# Side-chain swaps in a minibinder against a Bacteroidota NMN adenylyltransferase/Nudix hydrolase

The target is a bifunctional NMN adenylyltransferase/Nudix hydrolase from Bacteroidota, possibly a single domain of the full protein. Its binding site spans an N-terminal loop rich in hydrophobic residues and a group of strands and loops where aromatic side chains lie near charged ones.

Target sequence: MNHPLRLFRYCPRCGSTRFGSHDSRSKCCADCGFTYYHNASTATVAVIFDSHGRLLVTRRAFDPARGTLDLPGGFVDPGESVEEGLRREVREETGGEVAEAAYLFSLPNIYLFSGMEVHTADMFFRCRLTDENAVNAADDAAELLWLPREEVCPTLFGLDSIRRGVERLTNVEE

The binder has 65 residues, forming two helices joined by a loop.

Starting sequence: GRSKEELRKLIAILKEHLQYAQEELEKQKKKKDYSKYKKVFIRAVEEMIQQLQYELDKLEKELNQ

The predicted pose of the binder on its target:
């Protein structure tokens, strides 16, 4: 298992070298019983349409998948509800404020970072902004653009989870 | 309770593990991956470092009693 915690071969409580996988979801120290559970991280994905039916997308400025399209969103922080995280990420990435959000669907995802599996639950929300004209890309960011609905093609989206989500969005209309 | 000698030995072990973990964290932060998944991975590593620090603090308090 390429669990992120495999970098920590020793029990953080007692220093034991017998800190190994207990099951697919945890590591447990055989000497002192310290147990750490590996949970999927919650990500939000904002599917934002304007009044003309255009989809708000970003263009990735850096690897992975540099130059491909992406959707606003990110991970829920400790202490946040999913709704709070969604609004924060949209504000941070676009400057926009979410007026309405409705849950659409979720997708499981496994992303390999440094050869290790990051497991996520990616939650897709249909969103409308309070002011669709008041959006700006973040400082370190990708370009923002309003993509006409007829130009929304899954192959434009480089990240696997986002592409699969867009596939689902475009298939529902058919 | 554990003797002061046992506490000092355990503290030394955990300090060595903490140093290793901090070095690994810095290596991972330098990885050229600009996805949001890096944040989640880094957070997981940071949580283990915090656990190590928490355990060290407890042992050092016990040593000073």
């Amino acid at each position: 298992m390429n669990h992120p915690l495999r970098l920590f071969r020793y029990c953080p409580r007692c220093g034991s070298t017998r800190f190994g996988s207990h099951d697919s979801r945890s590591k447990c120290c055989a000497d002192c019983g310290f147990t750490y559970y590996h949970n999927a991280s919650t990500a939000t994905v904002a599917v934002i349409f304007d009044s003309h039916g255009r989809l708000l997308v970003t263009r990735r400025a850096f690897d992975p998948a540099r130059g491909t399209l992406d959707l606003p969103g990110g991970f829920v922080d400790p202490g946040e509800s999913v709704e709070e995280g969604l609004r924060r990420e949209v504000r941070e990435e676009t400057g926009g404020e979410v007026a309405e959000a409705a849950y659409l669907f979720s997708l499981p995802n496994i992303y390999l970072f440094s050869g290790m599996e990051v497991h996520t639950a990616d939650m897709f929300f249909r969103c409308r902004l309070t002011d669709e004209n008041a959006v700006n890309a973040a400082d370190d960011a990708a370009e923002l653009l309003w993509l006409p609905r007829e130009e929304v093609c899954p192959t434009l989206f480089g990240l696997d989870s986002i592409r699969r989500g867009v596939e689902r969005l475009t298939n529902v209309e058919e | 309770g554990r003797s002061k000698e046992e506490l000092r030995k355990l503290i030394a072990i955990l300090k060595e593990h903490l140093q290793y973990a901090q070095e690994e964290l810095e290596k991972q932060k330098k990885k050229k991956d600009y996805s949001k998944y890096k944040k989640v991975f880094i957070r997981a590593v940071e949580e283990m470092i915090q656990q190590l620090q928490y355990e060290l603090d407890k042992l050092e308090k016990e040593l000073n009693q």

All structures and binding effects described here are computed, and none is measured. Each design is compared with the template, the best sequence up to that point. Target residues are labelled as such, and all others belong to the binder.

## Design 1: Q28->L/K31->I

For binding to the target, Q28->L/K31->I is predicted to be neutral. In helix 1, Q28 hydrogen-bonds to target S114, whereas L28 rests against target F113. Loop residue 31 touches that same ring as either lysine or isoleucine. The added nonpolar contact may simply offset the lost hydrogen bond, and the starting sequence remains the template.

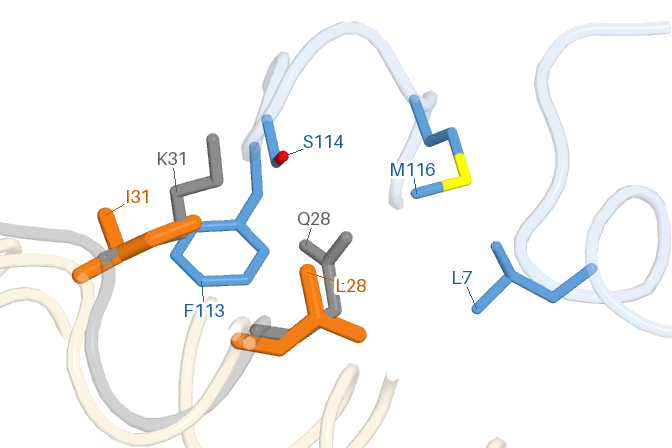
Q28->L/K31->I, with old side chains in gray, new ones in orange, and target L7, F113, S114 and M116 in blue. Only one of the repeated predictions is pictured each time, with dashes for its possible hydrogen bonds; the discussion ignores those that don't recur across predictions.

## Design 2: I13->V/K31->Q

In terms of predicted binding, I13->V/K31->Q makes the binder inferior to the template. I13 in helix 1 only grazes target G15, and the shorter valine has no lasting partner. Q31 gives up the lysine's contact with target F113. In addition, D33 loses its hold on target Y111, and H17 leaves target G15. Either swap could be responsible, and neither is kept.

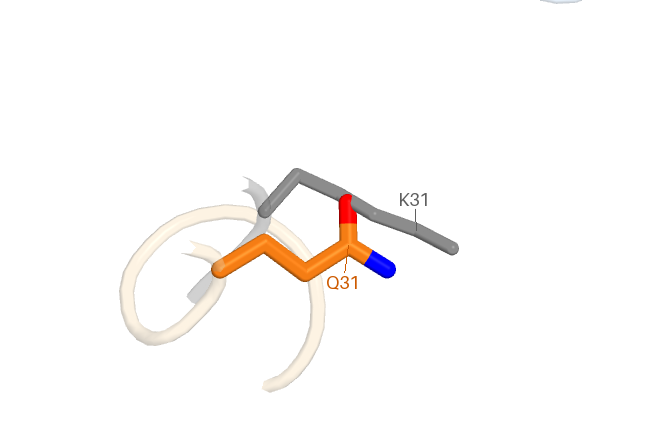
K31->Q, with the old binder laid onto the new pose and no target residue near enough to draw.

## Design 3: L10->A/E55->W

For the L10->A/E55->W variant, predicted affinity falls sharply relative to the template. L10 in helix 1 normally lies against target C14, and E55 in helix 2 forms a salt bridge with target R13. The variant cannot be placed reliably on the target. Alanine offers less surface and tryptophan has no charge, so both interactions plausibly suffer.

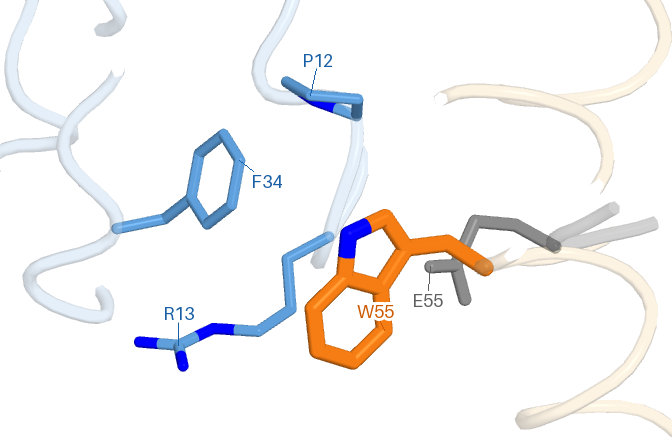
E55->W beside target P12, R13 and F34.

## Design 4: Y34->H

For modelled binding to the target, Y34->H is probably detrimental. Histidine preserves this loop position's contact with target F62, but the backbone hydrogen bond to target D63 disappears. D33 also stops leaning on target Y111, while K31 gains a hydrogen bond to target S114. The losses may outweigh the gain, and the template stands.

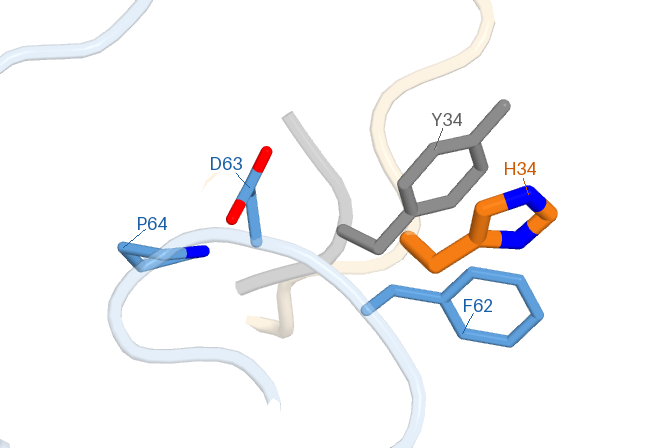
Y34->H with target F62, D63 and P64.

## Design 5: A21->M/V45->K

A21->M/V45->K is expected to make the binder far inferior to the template. A21 in helix 1 and V45 in helix 2 both touch target F8. No trustworthy bound structure emerges for the variant, so its contacts are unknown. Burying a lysine in this hydrophobic patch is a plausible cost, although crowding by methionine cannot be excluded.

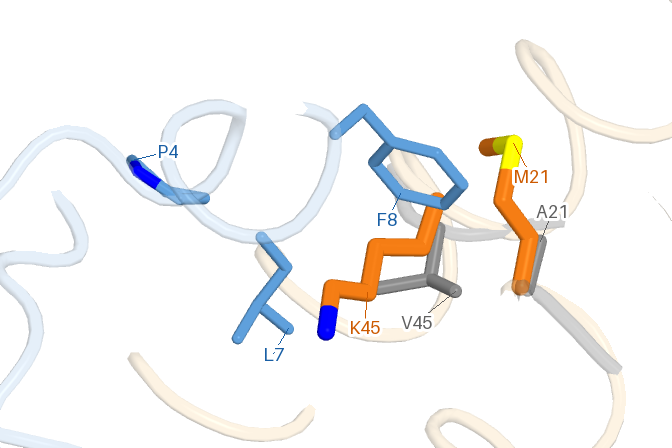
A21->M/V45->K laid onto the earlier design's pose, near target P4, L7 and F8.

## Design 6: L10->I/Y34->H

With L10->I/Y34->H, computed affinity for the target rises. I10 still meets target C14, and H34 meets target F62, again without the backbone bond to target D63. Along helix 1, L14 now reaches target P12 and E24 reaches target L7, while A21 leaves target F8. In the loop, K31 bonds to target S114, but D33 and S35 loosen their ties to target Y111.

Since Y34->H alone is probably unfavorable, the gain likely comes from I10 or from the pairing. The branched isoleucine may change how helix 1 settles on the target. Both swaps enter the template.

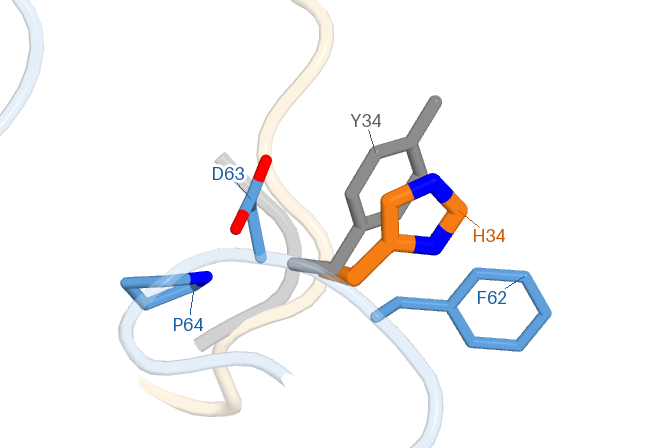
Y34->H in the paired variant, beside target F62, D63 and P64.

## Design 7: K39->R

For binding to the target, K39->R is predicted to be detrimental. K39, early in helix 2, forms a salt bridge with target D77 despite the nearby positive charge of target R88. Arginine holds no stable contact here, and a new contact between V40 and target V118 does not compensate. Charge alone seems insufficient, perhaps because the broader arginine head fits this spot poorly.

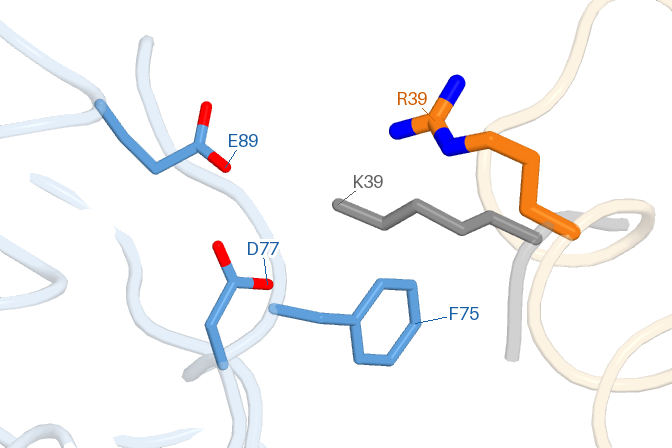
K39->R near target F75, D77 and E89.

## Design 8: H34->D

In terms of modelled binding, H34->D leaves the binder inferior to the template. The histidine ring rests on target F62, which aspartate only brushes. S35 also loses target P64 and Y37 loses target T120, while contacts around V40 and F41 rearrange. Together with the tyrosine result, this suggests that an aromatic ring suits position 34 better than a small acid.

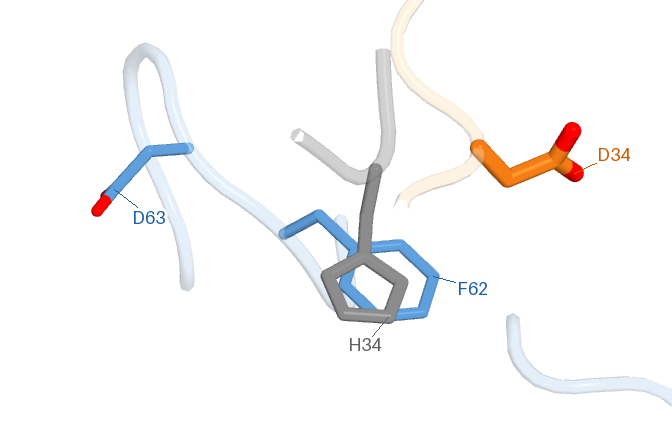
H34->D next to target F62 and D63.

## Design 9: K38->E/L59->R

For the K38->E/L59->R variant, expected affinity drops steeply. The swaps lie toward opposite ends of helix 2, where K38 lies against target F113 and L59 skims target R13. The variant's placement is too uncertain to give contacts. Glutamate is generally a poorer partner than lysine for an aromatic face, and R59 could repel target R13, but the effects cannot be separated.

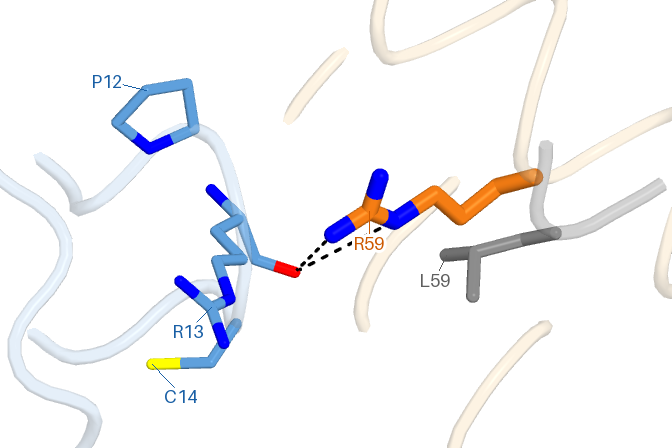
L59->R with target P12, R13 and C14.

## Design 10: A21->L

For predicted binding, A21->L is beneficial. In the template, this helix 1 alanine has no persistent contact, whereas leucine reaches target L7 and F8. Neighboring Y20 gains a hydrogen bond to target R9, although K36 sits less closely against target G73 and G74, and L52 leaves target F8.

Leucine probably helps by covering hydrophobic surface beyond alanine's reach. The earlier methionine came with V45->K, so it says little about the room available here. L21 is carried forward.

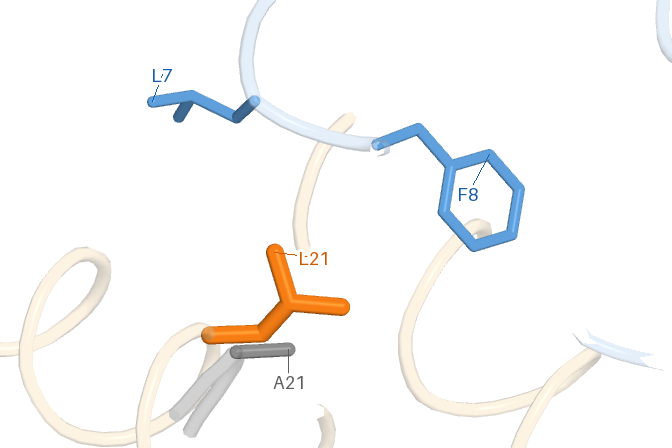
A21->L beside target L7 and F8.

## Design 11: Y20->E/L52->I

In terms of binding the target, Y20->E/L52->I is predicted to make the binder superior to the template. E20 replaces the tyrosine's hydrogen bond and packing against target R9 with a salt bridge. In helix 2, position 52 moves from target P12 to target F8, and F41 adds contact with target S114. Meanwhile, L21 loses target F8, E24 loses target L7, and K31 loses its bond to target S114.

The charge pairing, the altered hydrophobic fit or both may account for the gain. Both swaps join the template.

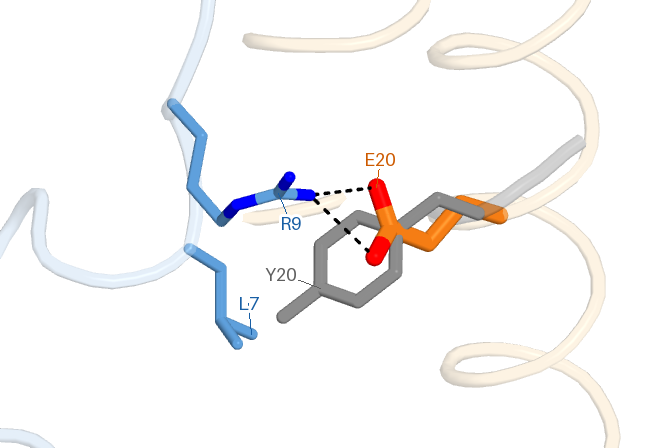
Y20->E near target L7 and R9.

## Design 12: Q51->Y

With Q51->Y, computed affinity falls far below that of the template. Q51 in helix 2 nestles among target F8, P12, F34 and Y36. Tyrosine retains target P12 and Y36 but loses the phenylalanines. Its rigid ring apparently cannot follow a recess that accommodates the slimmer, flexible glutamine.

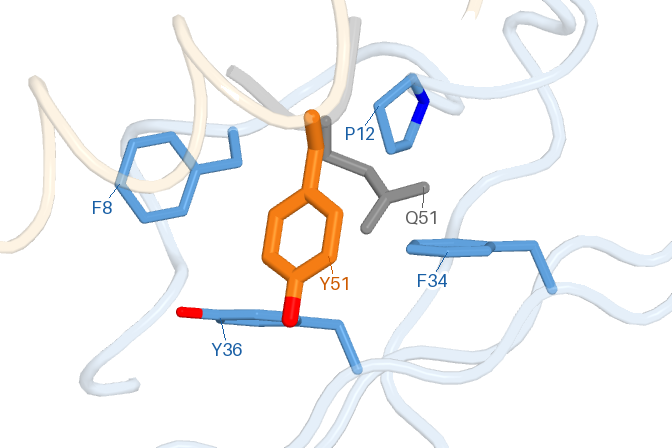
Q51->Y among target F8, P12, F34 and Y36.

## Design 13: H17->N/K39->Y

For binding to the target, H17->N/K39->Y is modelled as detrimental. H17 in helix 1 lies across target F8, R9 and Y10 and hydrogen-bonds to the backbone of target R9. Asparagine bonds to the backbone of target L7, R9 and Y10 but stays packed only against target Y10.

Y39 finds no steady partner, and both position 39 and R43 lose their salt bridges to target D77. That loss echoes K39->R, though the missing histidine ring may also matter.

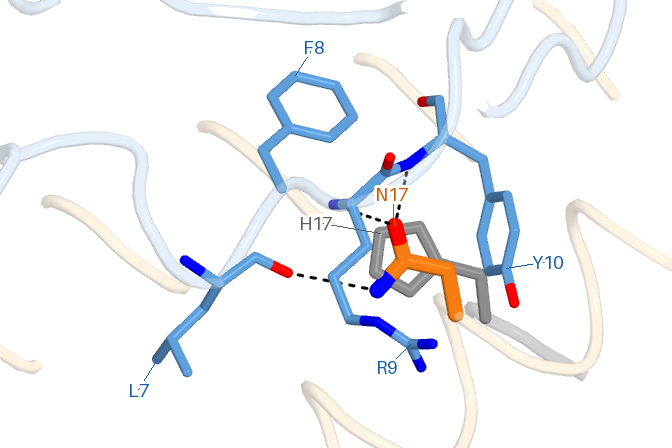
H17->N alongside target L7, F8, R9 and Y10.

## Design 14: I13->E/H17->Q

In predicted binding, I13->E/H17->Q makes the binder far inferior to the template. I13 now sits against target Y10 and G15, which glutamate hardly reaches. Q17 preserves much of the histidine's role, touching target F8 and Y10 and bonding to the backbone of target R9 and Y10. The contacts suggest a cost from placing a charge at hydrophobic position 13, but neither swap is tested alone.

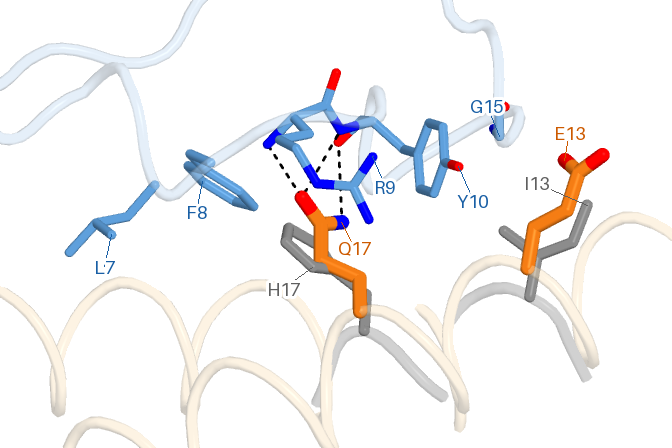
I13->E/H17->Q with target L7, F8, R9, Y10 and G15.

## Design 15: K36->R/E55->V

For the K36->R/E55->V variant, predicted affinity falls sharply. At the start of helix 2, K36 bonds to the backbone of target G73, lies against target F75 and pairs with target E93. E55 touches target P12 and pairs with target R13. The variant has no dependable bound model. Valine cannot form a salt bridge, and arginine may not fit the lysine's site, so either could contribute.

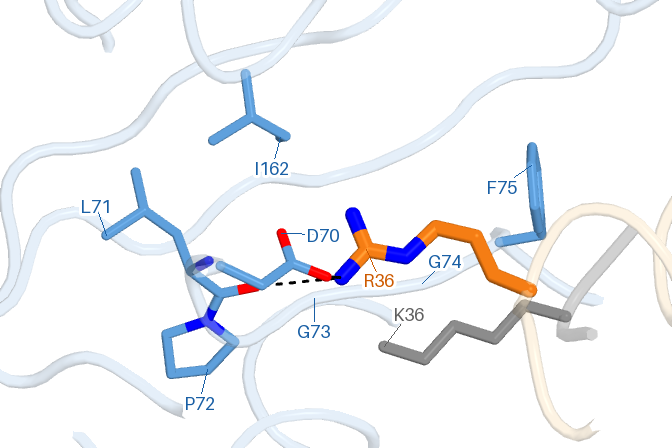
K36->R near target D70, P72, G73, G74 and F75.

## Design 16: V40->Y/I52->W

For computed binding, V40->Y/I52->W is strongly detrimental. V40 in helix 2 fits against target S41, F75 and V118. Tyrosine keeps target F75 but extends toward target G74 and E89, hydrogen-bonding to the latter. W52 spreads beyond target F8 to target P12, F19 and Y36 and bonds to the backbone of target Y10.

Further contacts appear elsewhere, but Y37 loses its bond to target N109, K36 leaves target F75, and I13 leaves target G15. The large rings may gain their contacts by displacing better-fitting neighbors.

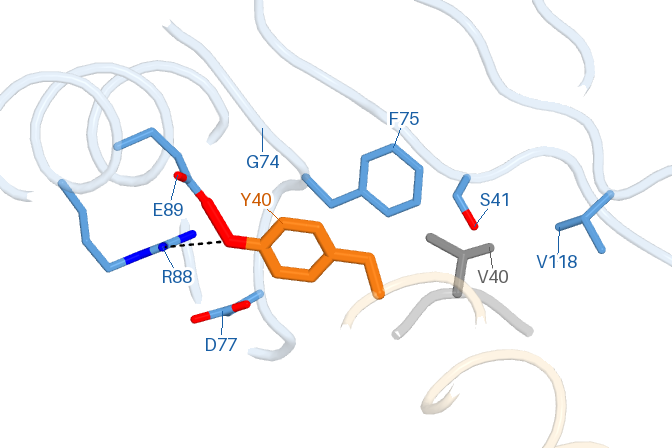
V40->Y amid target S41, G74, F75, E89 and V118.

## Design 17: K39->S/E55->Q

K39->S/E55->Q is expected to make the binder far inferior to the template. Serine loses the salt bridge to target D77 and only grazes target F75. Glutamine still lies against target P12 and R13 but lacks the charge to pair with the arginine. S35 regains target P64 and Y37 regains target T120, without making up the difference. The missing salt bridges are the likely cause, in unknown proportion.

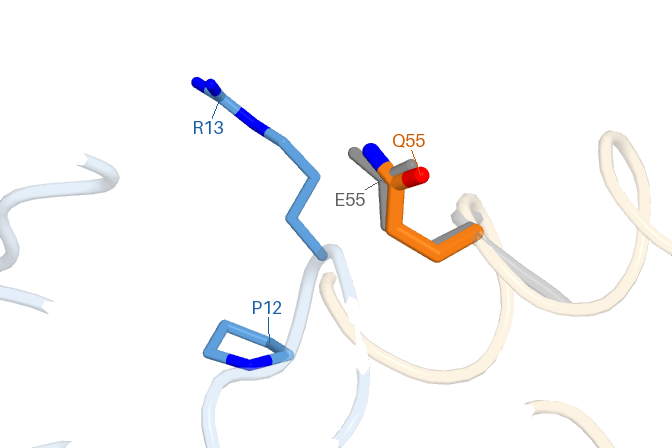
E55->Q beside target P12 and R13, with the old binder laid onto the new pose.

## The combined swaps: L10->I/Y20->E/A21->L/Y34->H/L52->I

Design 11 is the best overall. It is predicted to bind far better than the starting sequence, and its interface is modelled with confidence.

Final sequence: GRSKEELRKIIAILKEHLQELQEELEKQKKKKDHSKYKKVFIRAVEEMIQQIQYELDKLEKELNQ

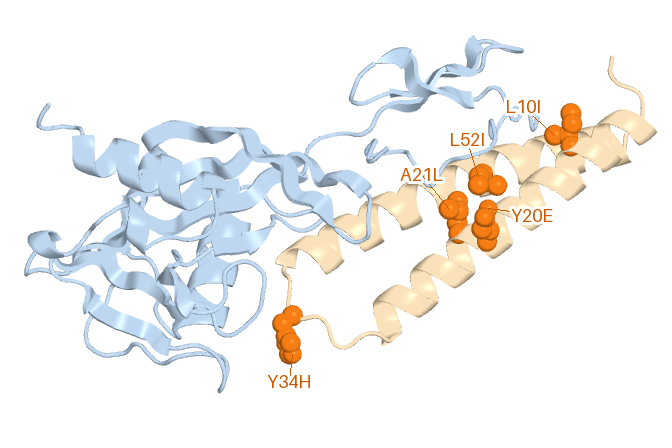
The whole final complex, with the target in pale blue, the binder in pale orange and side chains that differ from the start as orange spheres.

## What this target wants from a binder

Along helix 1, the predictions favor medium-sized hydrophobic side chains facing the target's N-terminal loop: I10 at target C14, I13 at target Y10, L14 at target P12 and L21 at target L7. H17 combines packing with a backbone hydrogen bond, and E20 complements target R9. In the binder's loop, position 34 appears to prefer an aromatic ring against target F62.

On helix 2, the favored model places Y37 and a compact V40 against target F75 and V118, and K38 and F41 against target F113. M48, a slender Q51 and I52 gather around target F8. Charges are matched as well: K36 with target E93, K39 and R43 with target D77, and E55 with target R13. L14, Y37, F41, R43 and M48 are never swapped, so their roles rest on modelled contacts alone.

Single swaps argue against arginine at 39, aspartate at 34 and tyrosine at 51. With less certainty about the individual cause, the predictions for paired swaps also disfavor removing salt bridges, reversing the charge at 38, putting charges at 13 or 45, and fitting large rings at 40 and 52.